The target was the RNA polymerase alpha subunit C-terminal domain-containing protein from Paraburkholderia.

Target sequence: MSAATIRPAQDIDVLCLPKQMTRRLRAHGITTVAELCAKRPADILAVTWFGPDTVREIREVLQTYGLDLRDIDTEAA

Starting binder, a nanobody numbered sequentially along its chain: QVQLVESGGGLVQPRGSLRLSCAASGFTFDKSIMSWYRQAPGKEREMVSTIASLGLIINYSDSVKGRFTISRDNAKNTVYLHMNSLKPEDTAVYYCNAANSKLNPWGQGTQVTVSS

Computed backbone of the complex, before any changes:
Amino acid sequence: MSAATIRPAQDIDVLCLPKQMTRRLRAHGITTVAELCAKRPADILAVTWFGPDTVREIREVLQTYGLDLRDIDTEAA
Amino acid sequence: QVQLVESGGGLVQPRGSLRLSCAASGFTFDKSIMSWYRQAPGKEREMVSTIASLGLIINYSDSVKGRFTISRDNAKNTVYLHMNSLKPEDTAVYYCNAANSKLNPWGQGTQVTVSS
């Protein structure tokens, strides 16, 4: 949904990630967009079966909505 | 020069198949989300499918899920849309789109016509 505005309290399902990816995020206590954006890349790497490529692509998806993970490089922008 | 060039459109019978290609140049393809959109006459452009830079995150609209498959070949700077079980309502101009932190270019489109 190219024109959609994402609100922090919305469920992570609005990001349209693969179902297994969403399921694993929920199992690690991440259920809202705000909760996901509060995590650092290292925190996402701790999710079972997540690797650096998965973290990179999650960041790419967030960036299409003007969001990102909590990261020192994105704070300077 | 940033460029996206779609190809592979045409006239096809219902329940037929088509493969669309989008060749990209002039930007960092392997750091870009690639998408297919379509627009039927008199309708708004709608998302068909998206694929993130490494192909791990893929999305489809509900109308095409199970019938269309998006893929990418980063060595060839090309994204594909394999369209199966085509229906007349799939008739549209199909557009390729790329998005990254710097750019959001669109291709000029390729026509897909599914005869009724």

Every structure and every binding outcome here was computed, the outcomes from scores on predicted interfaces, and nothing has been measured.

The first mutant carried two mutations, alanine 52 to histidine in CDR2 and alanine 99 to tyrosine in CDR3. Together they were likely, relative to the starting design, beneficial for binding the target. Ala52 had only rested against the target's Glu57. His52 touched Glu57, Glu60 and Val61 and added a hydrogen bond to Glu60, while Tyr99 reached Thr64, where alanine had held nothing steady. Some contacts went the other way: Ile57 let go of Leu17 and Ile58, and Asn59 no longer packed against Cys16. Larger side chains able to hydrogen bond probably helped on this polar helix face, though the pair can't be split. This mutant became the running best.

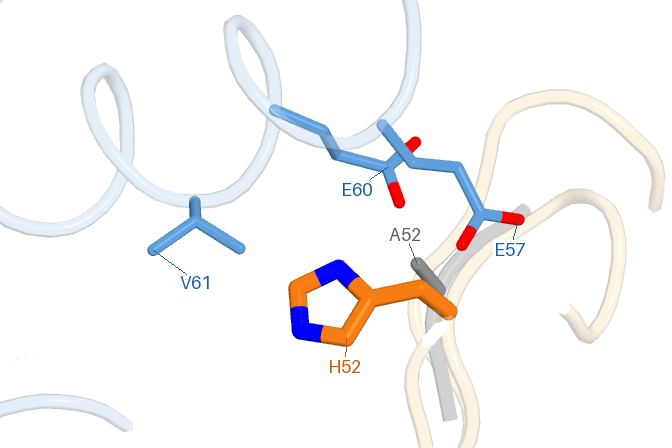
Close-up of alanine 52 to histidine, with the old side chain in gray, the new one in orange, and the target's Glu57, Glu60 and Val61 in blue. Each close-up shows one of several predicted models, with close polar atoms joined by dashes; a bond that most other predictions lack is treated as absent in the text.

Next, leucine 54 to phenylalanine, at the tip of CDR2: this mutation was predicted to strengthen binding to the target. On paper little changed. Leu54 had packed against the target's Asp53, Arg56 and Glu57, with its backbone hydrogen bonded to Glu57, and Phe54 did all of that too. The binder's Asp30 even lost a backbone hydrogen bond to Arg56. The gain may come from the ring's larger nonpolar surface over the same residues. Phe54 joined the running best.

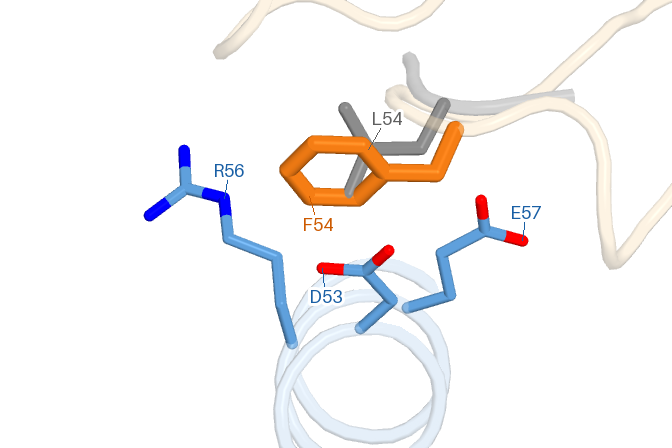
Close-up of leucine 54 to phenylalanine, with the target's Asp53, Arg56 and Glu57.

Then came histidine 52 to serine with leucine 56 to arginine, both in CDR2. This mutant's affinity probably sank far below the running best. His52 had been bonded to Glu60, and Leu56 had packed on Asp53, Thr54 and Glu57 while its backbone bonded to Glu57. In the mutant, the model could no longer place the binder with confidence, so there were no new contacts to trust. Arginine might have been expected to like those acids, so charge alone doesn't explain the result. Serine's smaller reach is one possible factor. The running best stood.

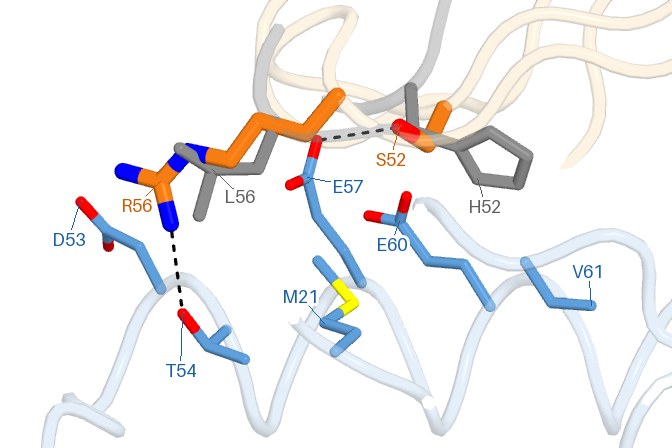
Close-up of leucine 56 to arginine and histidine 52 to serine, with the target's Met21, Asp53, Thr54, Glu57, Glu60 and Val61.

The next mutant paired serine 53 to aspartate with phenylalanine 54 to leucine. Modelled in complex with the target, it was seemingly a much weaker binder. Ser53 had hydrogen bonded to the target's Glu60 through both its side chain and its backbone, and the prediction gave no dependable replacement. Leu54 was simply the starting residue, so suspicion fell on Asp53, whose negative charge would sit near Glu60. That remained an inference, and the running best was kept.

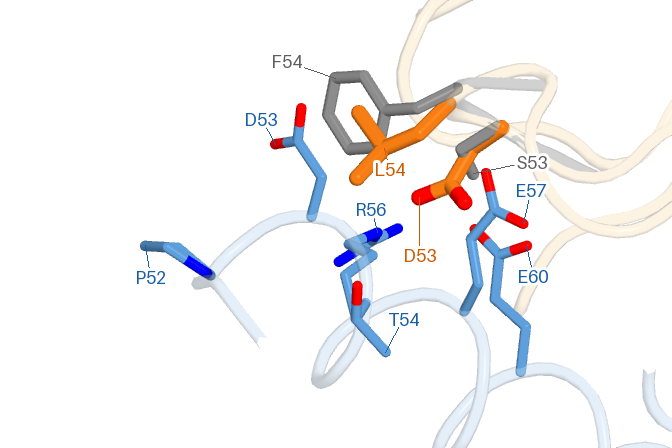
Close-up of phenylalanine 54 to leucine and serine 53 to aspartate, the variant laid onto the earlier design's pose, with the target's Pro52, Asp53, Thr54, Arg56, Glu57 and Glu60.

Lysine 102 to arginine, in CDR3, was likely neutral for binding the target, relative to the running best. Neither side chain made a steady contact with the target, and both carry a positive charge, so little difference would be expected. The mutation wasn't carried forward at this point.

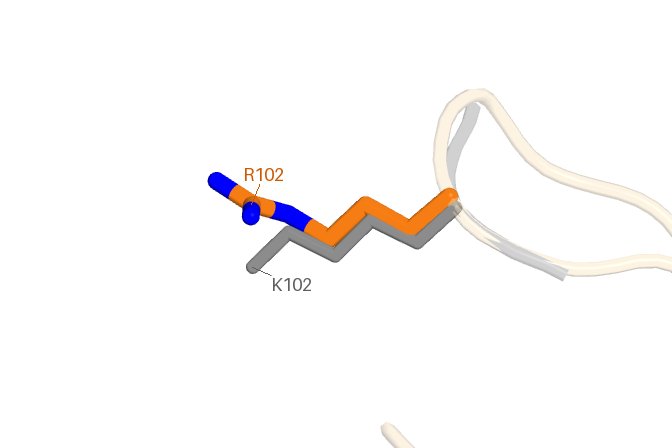
Close-up of lysine 102 to arginine, with no target residue close enough to be drawn.

Back in CDR2, serine 53 to asparagine with isoleucine 57 to arginine: this pair was predicted to weaken binding to the target greatly. Ile57 had sat against the target's Pro18, Met21, Glu57 and Val61, with its backbone bonded to Glu57. Arginine would bring a charge into that largely greasy spot, a plausible reason for the loss. Asn53 was changed at the same time, though, and the model offered no reliable arrangement to inspect. The running best didn't move.

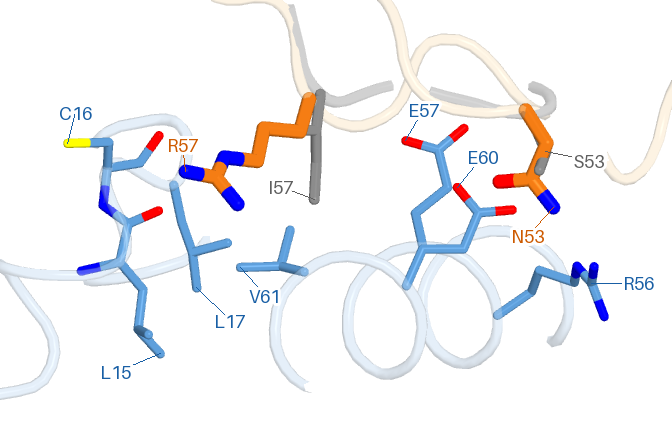
Close-up of isoleucine 57 to arginine and serine 53 to asparagine, the variant laid onto the earlier design's pose, with the target's Leu15, Cys16, Leu17, Arg56, Glu57, Glu60 and Val61.

For serine 53 to glutamine with asparagine 59 to isoleucine, the affinity probably fell far below the running best. Asn59, at the far end of CDR2, had used its side chain to hydrogen bond to the backbone of the target's Cys16. Isoleucine's side chain can't form that bond, which may account for part of the drop. Gln53 was longer than the serine facing Glu60, and its share couldn't be separated. The mutant was set aside.

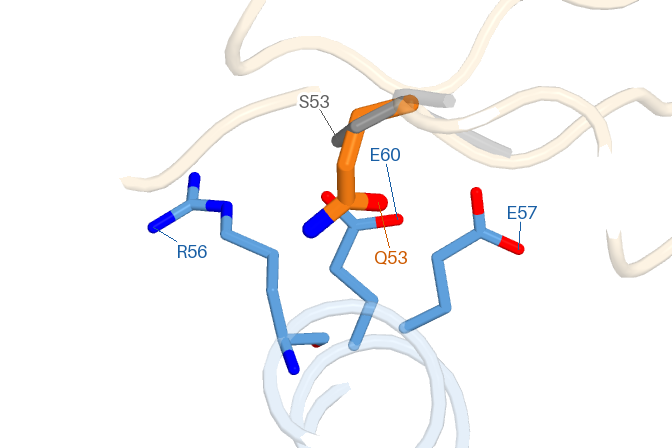
Close-up of serine 53 to glutamine, the variant laid onto the earlier design's pose, with the target's Arg56, Glu57 and Glu60.

Lysine 31 to glutamate in CDR1 was then combined with isoleucine 57 to lysine in CDR2. In complex with the target, this mutant was modelled as a far weaker binder. Lys31 had packed on the target's Arg56, an awkward pairing of like charges, and also bonded to it through its backbone. Glutamate looked better matched there. But Lys57 would put a charge against Pro18, Met21 and Val61, and that cost may have dominated. With both changed, we can't be sure. The running best held.

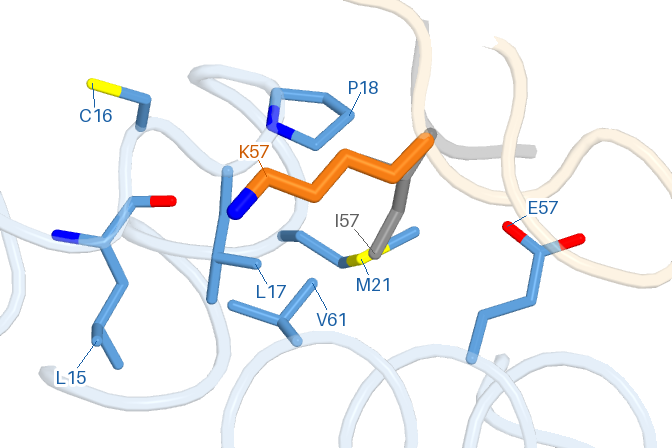
Close-up of isoleucine 57 to lysine, the variant laid onto the earlier design's pose, with the target's Leu15, Cys16, Leu17, Pro18, Met21, Glu57 and Val61.

Leucine 56 to asparagine with asparagine 59 to aspartate was likely, relative to the running best, highly detrimental to binding the target. The old Leu56 had lain along Asp53, Thr54 and Glu57, and the old Asn59 had held Cys16's backbone. Neither contact could be confirmed in the mutant. Asparagine gives up leucine's nonpolar surface, one likely part of the loss, but the two changes stayed tangled. Neither was kept.

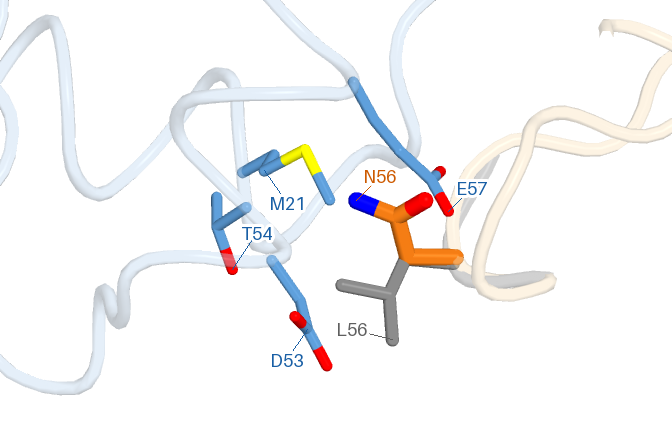
Close-up of leucine 56 to asparagine, the variant laid onto the earlier design's pose, with the target's Met21, Asp53, Thr54 and Glu57.

Then phenylalanine 54 to lysine with leucine 56 to methionine: the prediction was of much weaker binding to the target. This one is instructive, because the contacts survived. Lys54 still lay against Asp53, Arg56 and Glu57, and Met56 kept its old neighbors and added Met21. Both backbone bonds to Glu57 remained. So the contacts don't explain the drop, and a list of neighbors is clearly not the whole story. We stayed with the running best.

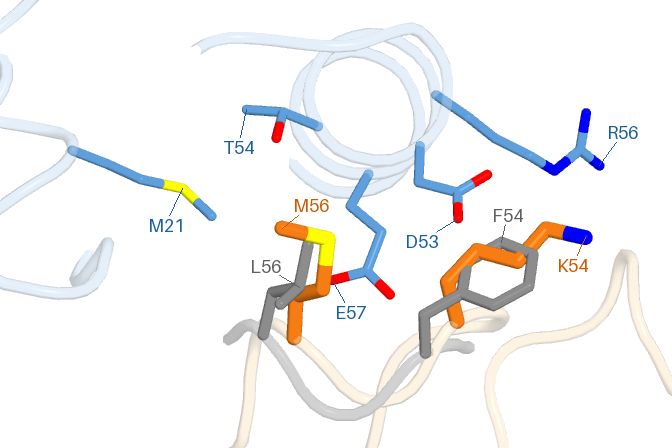
Close-up of leucine 56 to methionine and phenylalanine 54 to lysine, with the target's Met21, Asp53, Thr54, Arg56 and Glu57.

Phenylalanine 54 to tyrosine with isoleucine 57 to methionine looked gentle, one aromatic for another and one greasy residue for another. Its affinity nonetheless probably dropped far below the running best. The model lost its grip on how the loop sat, so Phe54's contacts with Asp53, Arg56 and Glu57, and Ile57's with Pro18, Met21 and Val61, had no trustworthy successors. Nothing in the contacts says which change mattered, or why. The mutant was dropped.

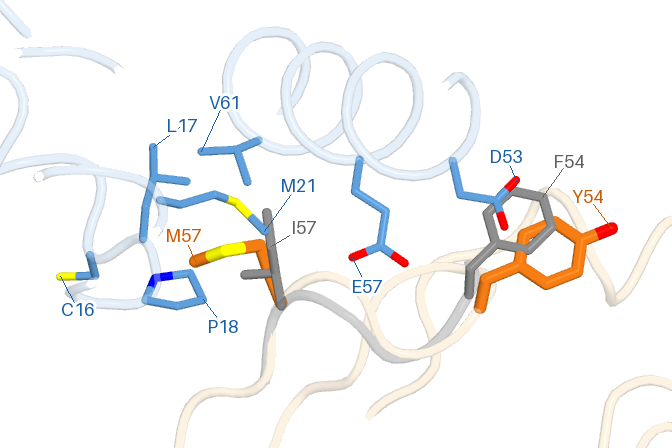
Close-up of isoleucine 57 to methionine and phenylalanine 54 to tyrosine, the variant laid onto the earlier design's pose, with the target's Cys16, Leu17, Pro18, Met21, Asp53, Glu57 and Val61.

With lysine 31 to serine and phenylalanine 54 to serine, the modelled complex was seemingly that of a far weaker binder. Both old residues had packed on the target's Arg56, and Phe54 also covered Asp53 and Glu57. Serine is small and polar, so much of that covering surface was probably lost, though no firm pose was left to check. The running best carried on.

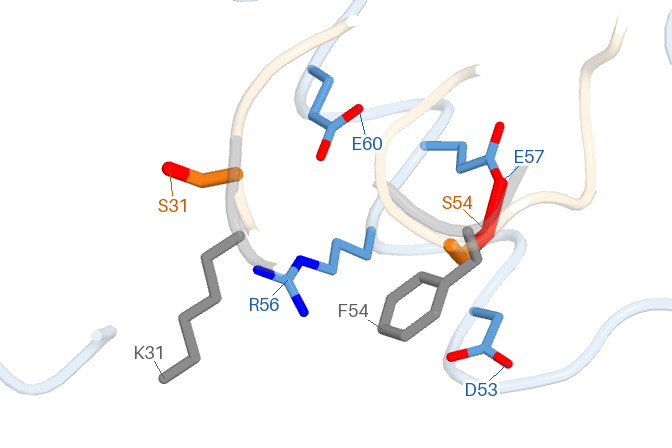
Close-up of phenylalanine 54 to serine and lysine 31 to serine, with the target's Asp53, Arg56, Glu57 and Glu60.

Glycine 55 to threonine with isoleucine 57 to methionine was likely much worse for binding the target than the running best. Gly55 had touched the target only through a backbone hydrogen bond to Glu57. Threonine adds a side chain where there was none, and it may have crowded the loop. Met57 was present too, so the blame is shared at best. Neither mutation was adopted.

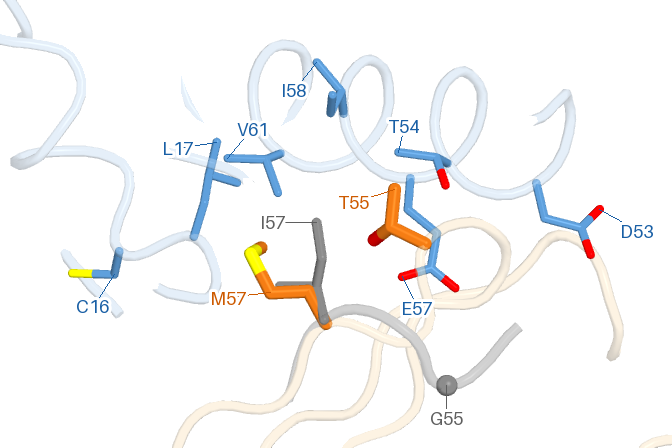
Close-up of isoleucine 57 to methionine and glycine 55 to threonine, the variant laid onto the earlier design's pose, with the target's Cys16, Leu17, Asp53, Thr54, Glu57, Ile58 and Val61.

Serine 53 to asparagine with phenylalanine 54 to isoleucine: binding to the target was predicted to weaken greatly. Ser53's paired bonds to Glu60 and Phe54's packing on Asp53, Arg56 and Glu57 both became unreadable. Isoleucine is nonpolar but lacks the aromatic ring, which may have contributed alongside Asn53. The running best was unchanged.

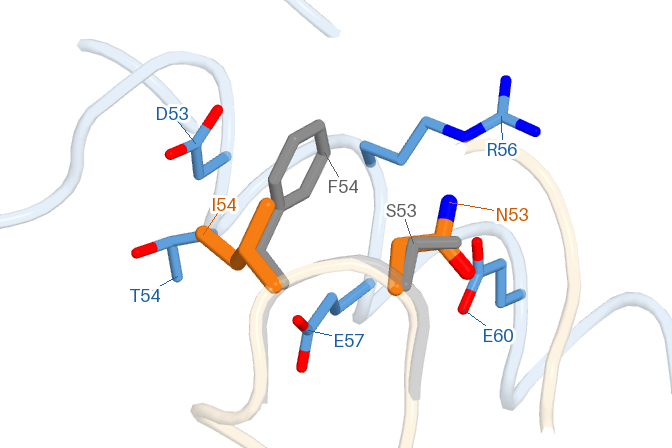
Close-up of phenylalanine 54 to isoleucine and serine 53 to asparagine, the variant laid onto the earlier design's pose, with the target's Asp53, Thr54, Arg56, Glu57 and Glu60.

As for glycine 55 to tyrosine with isoleucine 57 to proline, the affinity probably landed far below the running best. Both positions had bonded to Glu57 through their backbones. A bulky ring at 55 and a rigid proline at 57 could each disturb that stretch, and the prediction settled on no clear placement. The two effects can't be told apart. This mutant went no further.

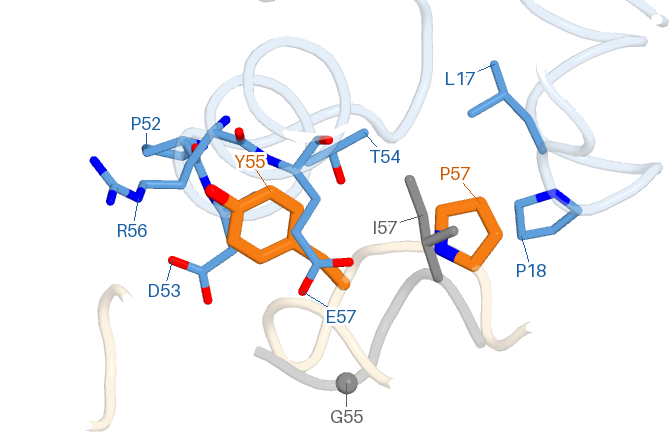
Close-up of isoleucine 57 to proline and glycine 55 to tyrosine, the variant laid onto the earlier design's pose, with the target's Leu17, Pro18, Pro52, Asp53, Thr54, Arg56 and Glu57.

Serine 53 to aspartate then appeared alone. The modelled complex was seemingly that of a much weaker binder. Now there was no partner to share the blame: this single change was enough to undo the confident placement in which Ser53 had bonded to Glu60. Repulsion between two negative charges is the likely reason. Ser53 stayed.

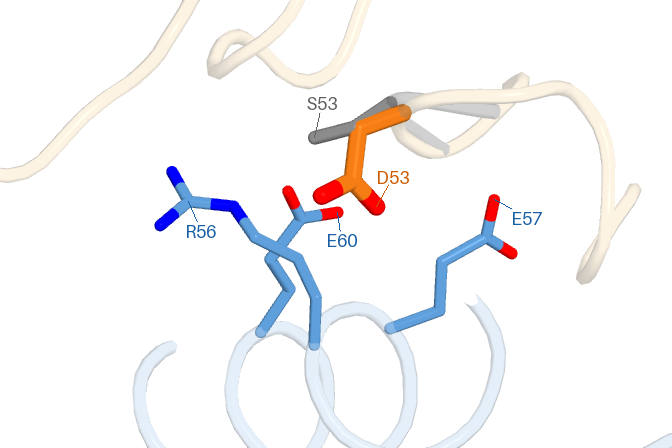
Close-up of serine 53 to aspartate, the variant laid onto the earlier design's pose, with the target's Arg56, Glu57 and Glu60.

Lysine 31 to isoleucine with histidine 52 to glycine was likely strongly detrimental to binding the target, relative to the running best. Ile31 only grazed Arg56 and Glu60, and Gly52 had just a glancing touch on Glu57 and Glu60, with histidine's hydrogen bond gone. Elsewhere Ile57 regained Leu17, and Tyr99 packed on Gln63 and bonded to its backbone. Those gains evidently didn't compensate, perhaps because glycine has no side chain to replace histidine's. The running best remained.

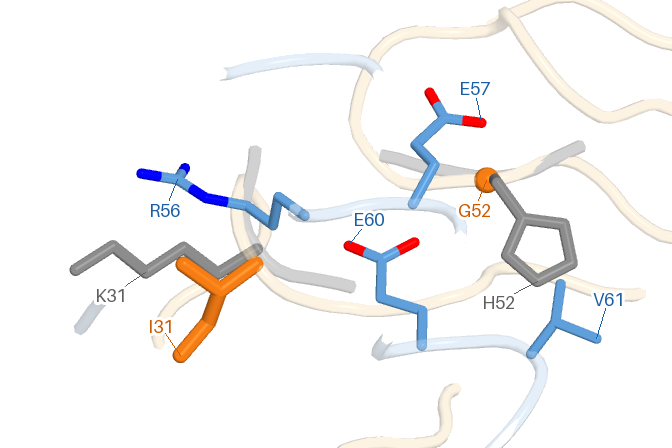
Close-up of histidine 52 to glycine and lysine 31 to isoleucine, with the target's Arg56, Glu57, Glu60 and Val61.

Serine 53 to asparagine with glycine 55 to lysine, side by side in CDR2: this pair was predicted to weaken binding to the target severely. Ser53's bonds to Glu60 and Gly55's backbone bond to Glu57 could no longer be seen with any certainty. Lysine's charge might have suited the nearby acids, but its bulk may not have suited glycine's place. The contribution of Asn53 stayed open, and the running best stood.

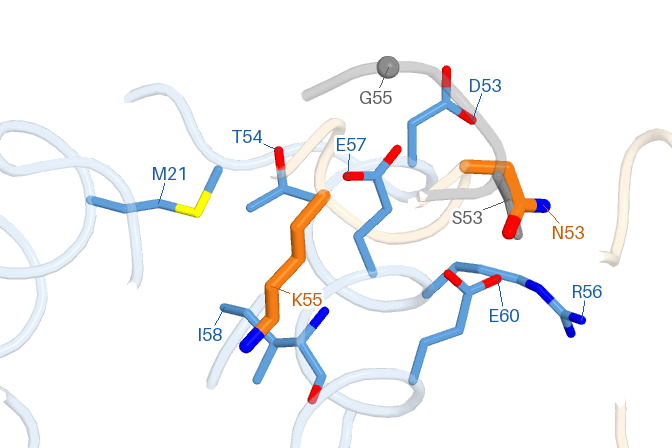
Close-up of serine 53 to asparagine and glycine 55 to lysine, the variant laid onto the earlier design's pose, with the target's Met21, Asp53, Thr54, Arg56, Glu57, Ile58 and Glu60.

In CDR3, serine 101 to leucine was joined to lysine 102 to arginine. The affinity of this mutant probably rose above the running best. Ser101 had no steady contact, whereas Leu101 packed on the target's Gln63. Arg102 still touched nothing, and alone it had made about no difference, so the leucine probably brought most of the gain by adding nonpolar surface. Both mutations were carried forward.

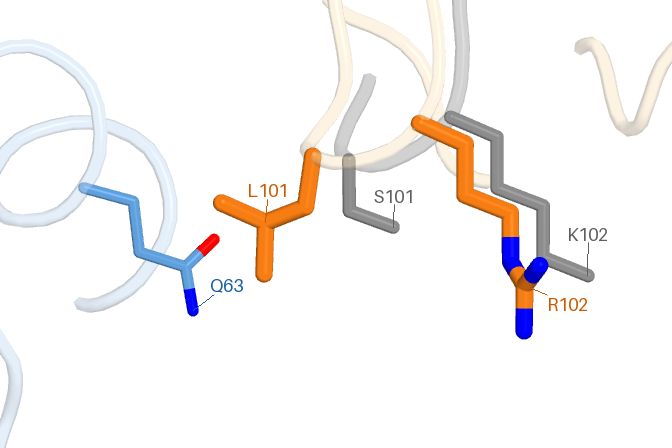
Close-up of serine 101 to leucine and lysine 102 to arginine, with the target's Gln63.

That last mutant was the overall best, predicted to be far better than the starting design. It carried His52, Phe54, Tyr99, Leu101 and Arg102.

Best design: QVQLVESGGGLVQPRGSLRLSCAASGFTFDKSIMSWYRQAPGKEREMVSTIHSFGLIINYSDSVKGRFTISRDNAKNTVYLHMNSLKPEDTAVYYCNAYNLRLNPWGQGTQVTVSS

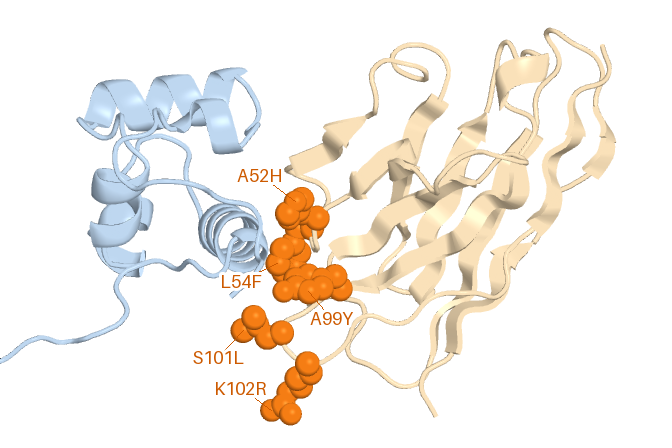
The whole final complex, with the target in pale blue, the binder in pale orange, and the side chains that differ from the start as orange spheres.

So what did this target want from a binder? The predictions favored a CDR2 loop lying along the acidic helix from Asp53 to Thr64, with Ile57 reaching across to Pro18 and Met21. At 53 they favored serine, small and able to hydrogen bond to Glu60. Aspartate there failed by itself, while asparagine and glutamine failed only in company. At 52 they favored histidine, which reached Glu60; serine and glycine did poorly in pairs. At 54 they favored a large aromatic, phenylalanine, over leucine. The other replacements there all came in losing pairs, so tyrosine isn't settled.

Position 55 seemed to want glycine, since every added side chain did badly, and 57 seemed to want isoleucine, with charged residues, methionine and proline all faring poorly. Leucine at 56 and asparagine at 59, which held Cys16's backbone, also looked worth keeping. None of these four was tested alone, so that advice is softer. The same goes for Lys31, despite its like charge beside Arg56.

In CDR3, the predictions favored side chains that extend the contact along the helix, Tyr99 toward Thr64 and Leu101 toward Gln63, while 102 tolerated either positive residue. Above all, they advised against a negative charge facing Glu60, and against assuming that a mutation which keeps its contacts also keeps its binding.